User: The target is a histidine phosphatase from Alphaproteobacteria: MDRLILLRHGKAEADSDSGEDFDRRLAPRGIRESAEMAAQLADMGFRPDVALVSPAARTRGTWESAGPAFPGAETRLDDQLYHADSGTIRRAAQAAGQSCATVMVVGHNPGLQELTIQLLIEGSAPASLVARAQRHFPPAAAAVFLFDSNGRPHFDGLFFPER

The starting nanobody, numbered sequentially along its chain, is: QVQLVESGGGLVQPGGSLRLSCAASGFTFSSYLMIWVRQAPGKGPEWIAYIYKGKPGYRDDSTKGRFTISRDNAKNTLYLQMTSLKPEDTALYYCARDGWDPEDADYRGPGTQVTVSS

Here is the predicted structure of the unmutated complex.
Amino acid sequence: MDRLILLRHGKAEADSDSGEDFDRRLAPRGIRESAEMAAQLADMGFRPDVALVSPAARTRGTWESAGPAFPGAETRLDDQLYHADSGTIRRAAQAAGQSCATVMVVGHNPGLQELTIQLLIEGSAPASLVARAQRHFPPAAAAVFLFDSNGRPHFDGLFFPER
Amino acid sequence: QVQLVESGGGLVQPGGSLRLSCAASGFTFSSYLMIWVRQAPGKGPEWIAYIYKGKPGYRDDSTKGRFTISRDNAKNTLYLQMTSLKPEDTALYYCARDGWDPEDADYRGPGTQVTVSS
């Protein structure tokens, strides 16, 4: 795996018709911000070969809004990513990255934010950048990391949606 | 209507222990990831621990091993067991559910104050 793109799902409705968290869909803001974030990532050349997507309604909806910017990407729904911790997210990405160069994960906080912070610290990112990621990682935020031949992460971008 | 209400805070000496509770109502508690967050005077909010389906996660090493998150889905209650408390643990502690954003979120409790001083 040469590059990892971590994408938090867009803003979701507070409730679902079923009352279950799994079924909460994107709000209109979440649809817009997901598409805008994907367009920005594509313009910068941050394009996945494979997207690992949590099967929750909001993460699937995020990828439906984002996916048109990435027409060459393979989509993989992965049940392990629903409310996954940072270690589970990293292992899933590394496994997918054995067969492709660029992996995107469409997932949830706090696991996604925690993995972002861990990778920044491992890569010796500036303390101000670590603090920025610690303060918040909002819906539709994206973090991009490059991995060298030793598997060491290097920060490549942190993107927040415009409100 | 979603409600989260914290209790169990108070004044405690360094080295002491407290157990915080968060009573939840108005949603399917068992289906949500739940989070403990603290805010010290003059600082931004800091999430501490989360739990989903009995699987906990902890944010930073300064609280790891001293704080334990748990939940009782039958009672719709989230817990934070704190031990070996230090003055730097002084903060307002509140619970939140997934879908909470500190900048925009409305699904948090009002919090319970923890003060650690001699």
């Amino acid at each position: 795996m040469d590059r990892l793109i971590l994408l938090r799902h867009g803003k979701a409705e507070a409730d679902s018709d079923s009352g279950e968290d799994f079924d909460r869909r994107l709000a209109p803001r979440g649809i817009r911000e997901s598409a805008e974030m994907a367009a920005q990532l594509a313009d910068m050349g941050f394009r996945p070969d494979v997207a690992l997507v949590s099967p929750a309604a909001r993460t699937r909806g995020t990828w439906e809004s984002a996916g048109p910017a990435f027409p060459g990407a393979e989509t993989r729904l992965d049940d392990q990513l629903y409310h996954a911790d940072s270690g589970t997210i990293r292992r899933a990405a590394q496994a997918a990255g054995q067969s492709c160069a660029t992996v995107m994960v469409v997932g949830h906080n706090p696991g996604l934010q925690e993995l972002t912070i861990q990778l920044l610290i491992e890569g010796s990112a500036p303390a101000s950048l670590v603090a920025r990621a610690q303060r918040h990682f909002p819906p539709a935020a994206a973090a991009v990391f490059l991995f060298d031949s030793n598997g060491r992460p290097h920060f490549d971008g942190l993107f927040f949606p415009e409100r | 209507q979603v409600q989260l209400v914290e209790s169990g805070g108070g004044l405690v000496q360094p080295g002491g222990s407290l157990r915080l509770s968060c009573a939840a109502s108005g949603f399917t508690f068992s289906s949500y990831l739940m989070i403990w967050v603290r805010q010290a005077p003059g600082k931004g909010p800091e999430w501490i621990a989360y739990i989903y389906k009995g699987k906990p996660g902890y944010r930073d090493d300064s609280t790891k091993g001293r704080f334990t998150i748990s939940r009782d889905n039958a009672k719709n209650t989230l817990y934070l067991q704190m031990t070996s408390l230090k003055p730097e643990d002084t903060a307002l502690y509140y619970c939140a559910r997934d879908g909470w954003d500190p900048e925009d979120a409305d699904y948090r409790g009002p919090g319970t104050q923890v003060t650690v001083s001699s």

Every structure and outcome here is computed, and none is measured.

Would Y32F/K55R be predicted to help or hurt the interaction with the target?

Model: Help, so this candidate becomes the current lead. Binder F32 rests against target D21 and R24 as the tyrosine does, suggesting the hydroxyl is dispensable. R55 gives up the lysine's salt bridge to target D85, and binder D104 loses one to target R29. These contacts do not explain the gain.

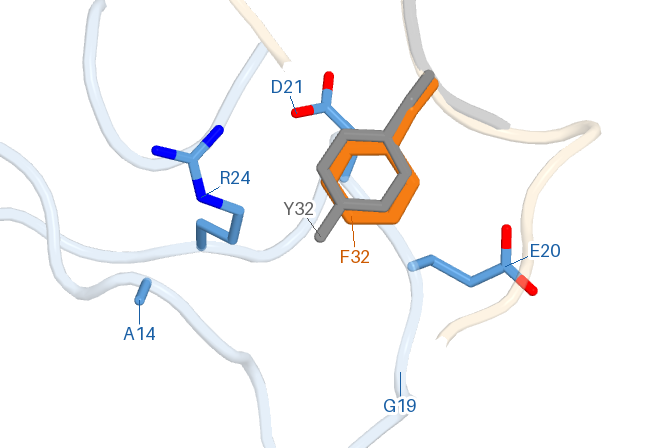
Y32F is shown with the old side chain in gray, the new one in orange, and target residues including D21 and R24 in blue. Here and below, any dashes link polar atoms that lie close in one sampled model; a bond that most other predictions lack is treated as absent in the text.

User: Is my colleague right that R59Y/D106W is predicted to bind more poorly than the current lead?

Model: Yes, that is the prediction. Binder Y59 settles against target P110 and E114, whereas the arginine only grazes I117 and Q134. However, W106 finds no stable partner and forfeits the aspartate's salt bridge to target R24, which may outweigh the new packing.

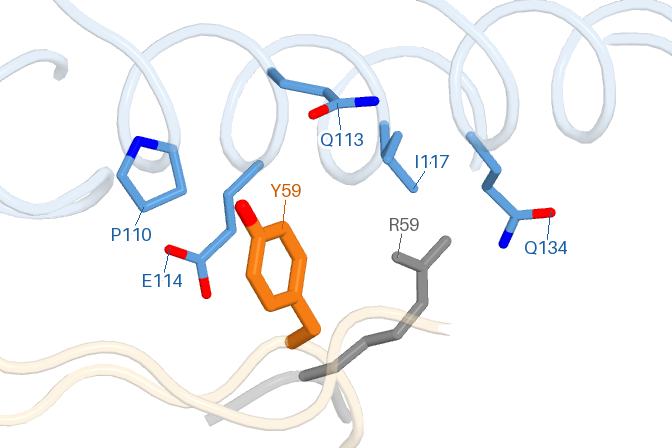
R59Y is shown with target P110, E114, I117 and Q134.

User: Suppose T28N/A105D were present. Would the nanobody become a poorer binder in the predictions?

Model: No, a better one, and both replacements join the current lead. Binder T28 only brushes target G19 and E20, while the amide of N28 hydrogen-bonds to E20. Position 105 has no lasting target contact either way, so the new bond is a plausible cause, though neither replacement is tested alone.

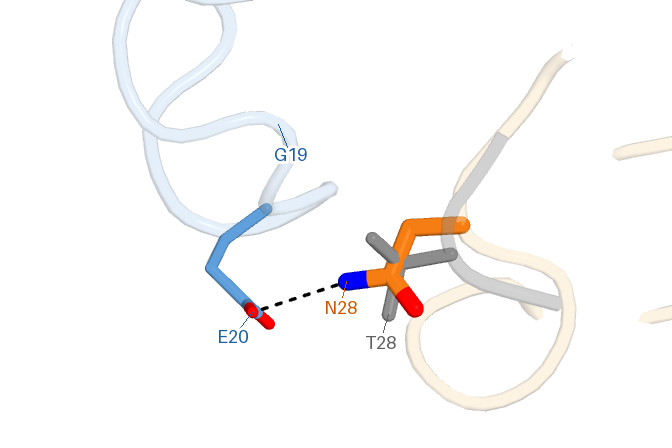
T28N is shown with target G19 and E20.

User: Might F32R/Y52L be expected to bind more poorly?

Model: Yes, much poorer binding is expected. Binder R32 gains a salt bridge to target D21 but sits near the positive R24, and binder N28 and S31 lose their hydrogen bonds to target E20. L52 still meets target Y82 and H83, though without a ring. Charge repulsion, lost bonds and the missing ring could all contribute.

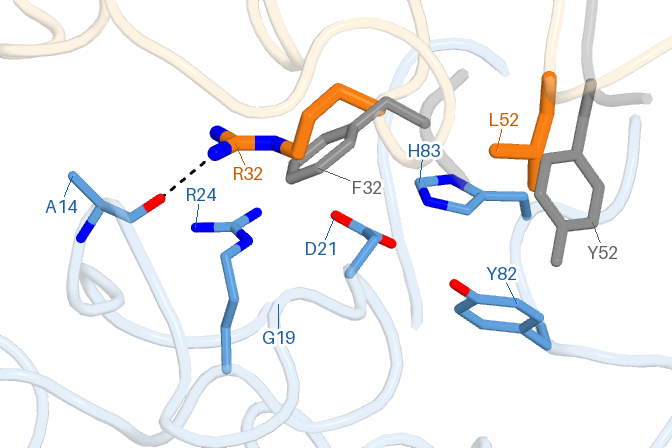
F32R/Y52L is shown with target D21, R24, Y82 and H83.

User: Would S31N/Y52Q help or hurt the modelled interaction?

Model: Hurt, by a lot. Binder N31 keeps the serine's hydrogen bond to target E20 but loses the one to the D21 backbone, and binder N28 loses its bond to E20. Q52 hydrogen-bonds to target H83 but no longer lies against Y82. The new bond apparently cannot make up for these losses.

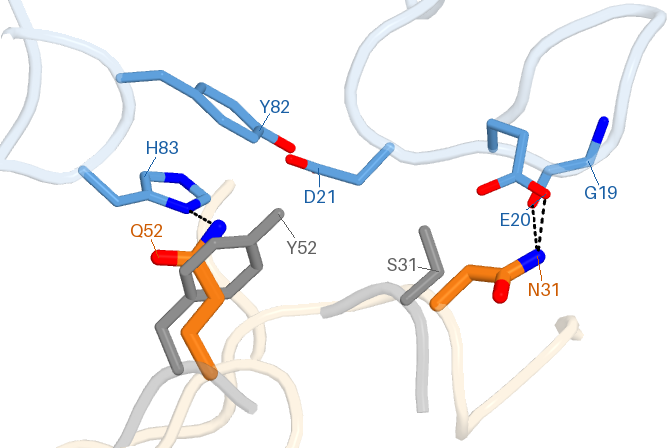
S31N/Y52Q is shown with target E20, D21, Y82 and H83.

User: My colleague expects S31L/D98F to bind more poorly than the current lead. Do the predictions agree?

Model: Yes, and by a wide margin. The candidate cannot be placed reliably on the target, so its contacts are unknown. In the current lead, binder S31 hydrogen-bonds to target E20 and D21, and binder D98 forms salt bridges with target R24 and R58. Hydrophobic side chains cannot supply those interactions, which probably matters.

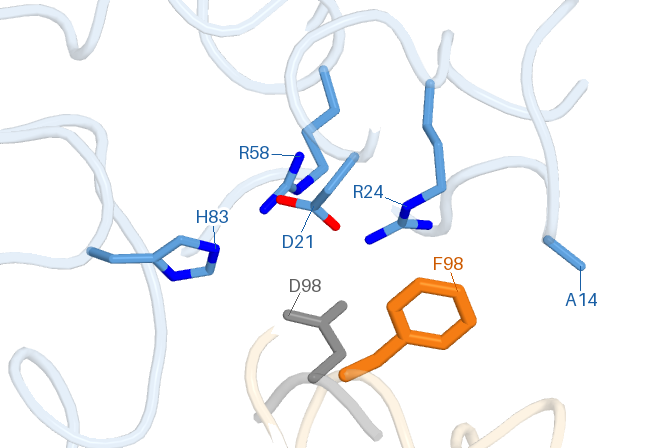
D98F is shown with target D21, R24, R58 and H83.

User: With Y50L/W100L in place, would predicted binding be poorer?

Model: Yes, far poorer. Binder L50 still touches target P110, and L100 skims target Q113 where the tryptophan has no settled contact. Elsewhere, binder L33 leaves target P110, P102 leaves target H136, and D104 loses a salt bridge to target K11. One or both aromatic residues may support the shape of the binding surface.

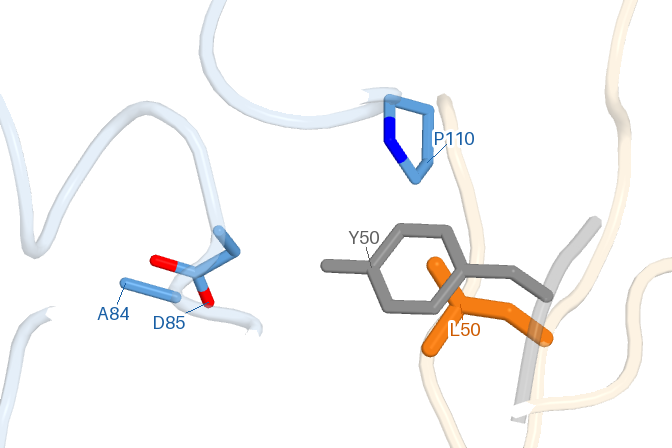
Y50L is shown with target A84, D85 and P110.

User: Might N28D/E103R be expected to weaken binding?

Model: Yes, much weaker binding is expected. Binder D28 trades a hydrogen bond to target E20 for a negative charge beside that glutamate. R103 gains a hydrogen bond to target H136, but turns a salt bridge with target R163 into a meeting of positive charges. Repulsion at either site is a reasonable explanation.

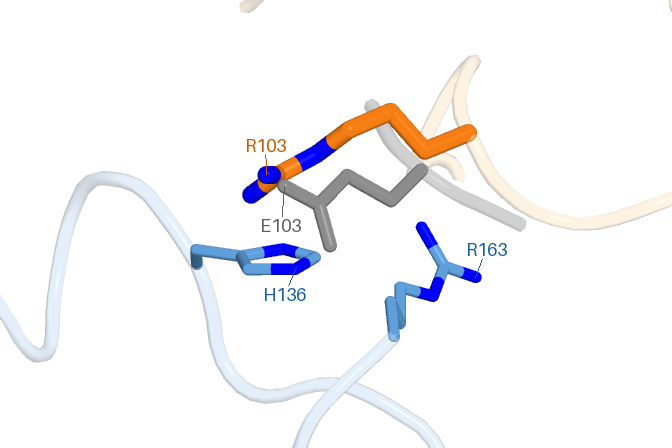
E103R is shown with target H136 and R163.

User: Would Y50L/E103R help or hurt predicted binding?

Model: Hurt, severely. No trustworthy arrangement of the complex emerges. The candidate removes the binder's ring against target P110 and reverses the charge facing target R163. Both replacements also occur in earlier unfavorable pairs, which casts doubt on each without separating their effects.

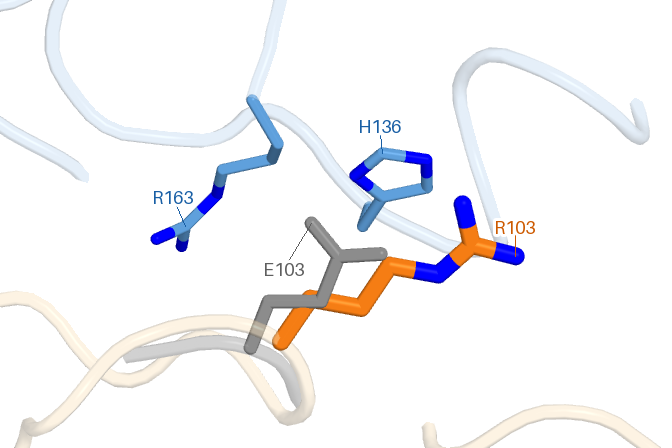
E103R is shown beside target H136 and R163.

User: Is it true, as my colleague thinks, that R55N/G99N has weaker predicted binding than the current lead?

Model: Yes, your colleague is right. In the current lead, binder R55 hydrogen-bonds to the backbone of target H83, while the shorter N55 holds no steady contact. Position 99 only grazes target R8 as either residue. Lost reach at 55 may be responsible, although replacing glycine could also constrain the CDR3 loop.

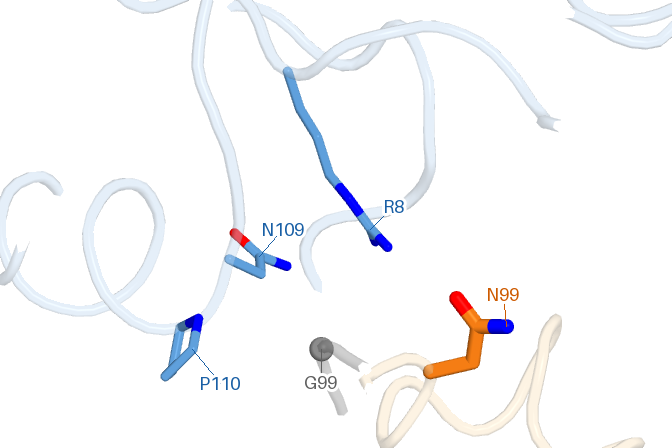
G99N is shown with target R8, N109 and P110.

User: Suppose F32Y/Y52D were present. Would this be a poorer binder as modelled?

Model: Yes, a poorer one. Binder Y32 keeps the packing against target D21 and R24 and adds a hydrogen bond to the A14 backbone. D52 hydrogen-bonds to target H83 but, like Q52, loses the packing with Y82, which may be part of the cost. Binder E103 also loses its salt bridge to target R163.

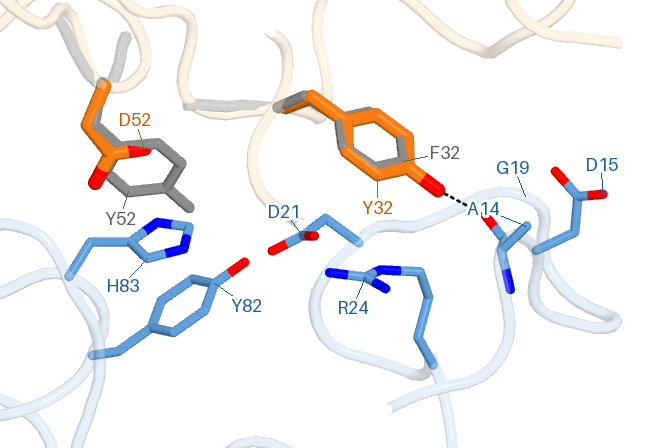
F32Y/Y52D is shown with target A14, D21, R24, Y82 and H83.

User: Might L33P/R55K be expected to bind less well?

Model: Yes, it is expected to bind less well. Binder L33 spans target H83 and P110, whereas P33 meets D21 and H83. K55 lacks the arginine's bond to the target H83 backbone, and binder E103 loses its salt bridge to target R163. Any of these losses could matter, as could proline's restricted backbone.

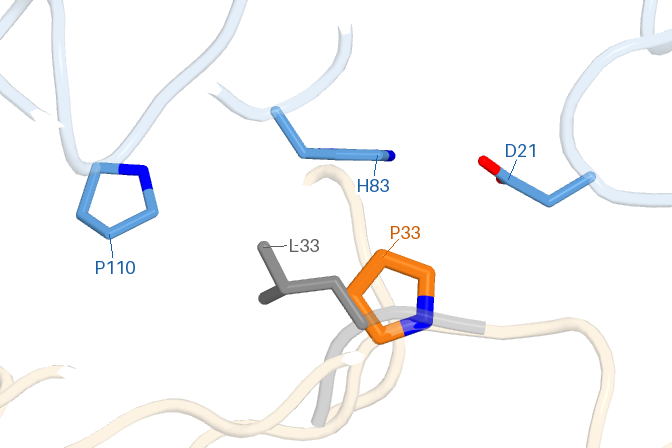
L33P is shown with target D21, H83 and P110.

User: Would F32W/Y50E help or hurt the computed interaction?

Model: Hurt, greatly. The placement is too uncertain to give new contacts. Tryptophan may be too bulky where binder F32 meets target D21 and R24, and a charged glutamate seems a poor substitute for binder Y50 against the nonpolar ring of target P110.

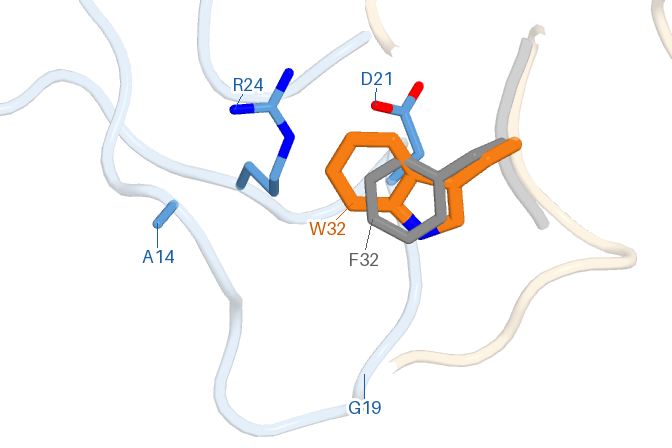
F32W is shown with target A14, G19, D21 and R24.

User: My colleague expects Y52H/G57S to bind more poorly than the current lead. What is your opinion?

Model: It is predicted to bind more strongly, and it becomes the current lead. Binder H52 keeps contact with target Y82 and H83 using a smaller aromatic ring, and S57 lightly touches target D85 where glycine has no stable contact. Binder D101 gains hydrogen bonds to target H136 and the F137 backbone, and D104 meets target P139. These gains may outweigh the lost links from binder P102 to target H136 and from binder E103 to target R163, but neither replacement can be credited alone.

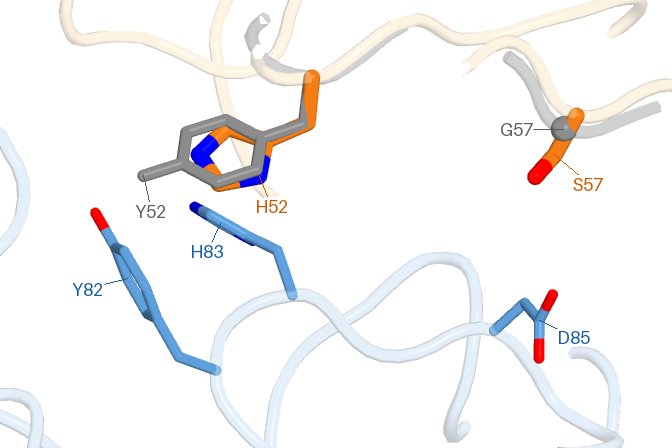
Y52H/G57S is shown with target Y82, H83 and D85.

User: Suppose H52Y/R97H were present. Would predicted binding be poorer?

Model: Yes, poorer, so the current lead stays. Binder H97 keeps the arginine's hydrogen bond to the target A14 backbone and avoids its like-charge approach to R24, but the nanobody shifts on the target. Y52 now rests against target H83 alone, binder I35 leaves target P110, and binder D101 loses its bond to target F137. The shift seems to cost more than its new bonds to target G19 and R8 return.

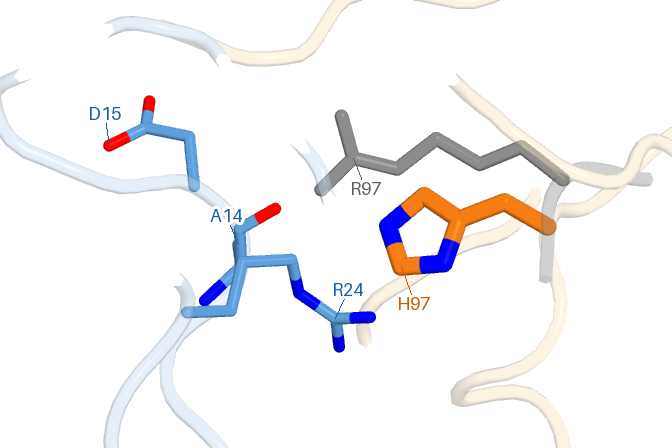
R97H is shown with target A14, D15 and R24.

User: Which design comes out best overall?

Model: The one carrying T28N/Y32F/Y52H/K55R/G57S/A105D, which has a confidently modelled interface and is predicted to bind far better than the start: QVQLVESGGGLVQPGGSLRLSCAASGFNFSSFLMIWVRQAPGKGPEWIAYIHKGRPSYRDDSTKGRFTISRDNAKNTLYLQMTSLKPEDTALYYCARDGWDPEDDDYRGPGTQVTVSS

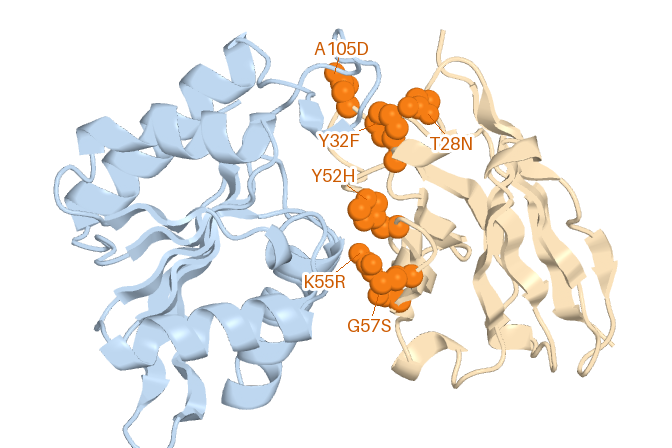
The final complex is shown with the target in pale blue, the binder in pale orange, and side chains that differ from the start as orange spheres.

User: What does this target want from a binder?

Model: The replacements come in pairs, so preferences at single positions are inferences. In the binder's CDR1, the predictions favor neutral hydrogen-bonding residues, N28 and S31, facing target E20, with F32 against target D21 and R24. Binder L33 and I35, along with Y50 in CDR2, provide nonpolar surface for target P110.

At binder position 52 they favor an aromatic ring against target Y82 and H83, with histidine doing best when accompanied by S57. Arginine is favored at 55. Binder R59 forms a salt bridge with target E114, which framework residue W47 also touches.

In CDR3, they favor keeping the acidic residues: D98 for target R24 and R58, D104 for target R29, and D101 and E103 by target H136. Binder R97 and Y107 hold target A14.

The predictions argue against adding like charges beside target E20, R24 or R163, making binder 31 and 98 hydrophobic, putting proline at 33 or tryptophan at 32, and removing the rings at 50 and 52.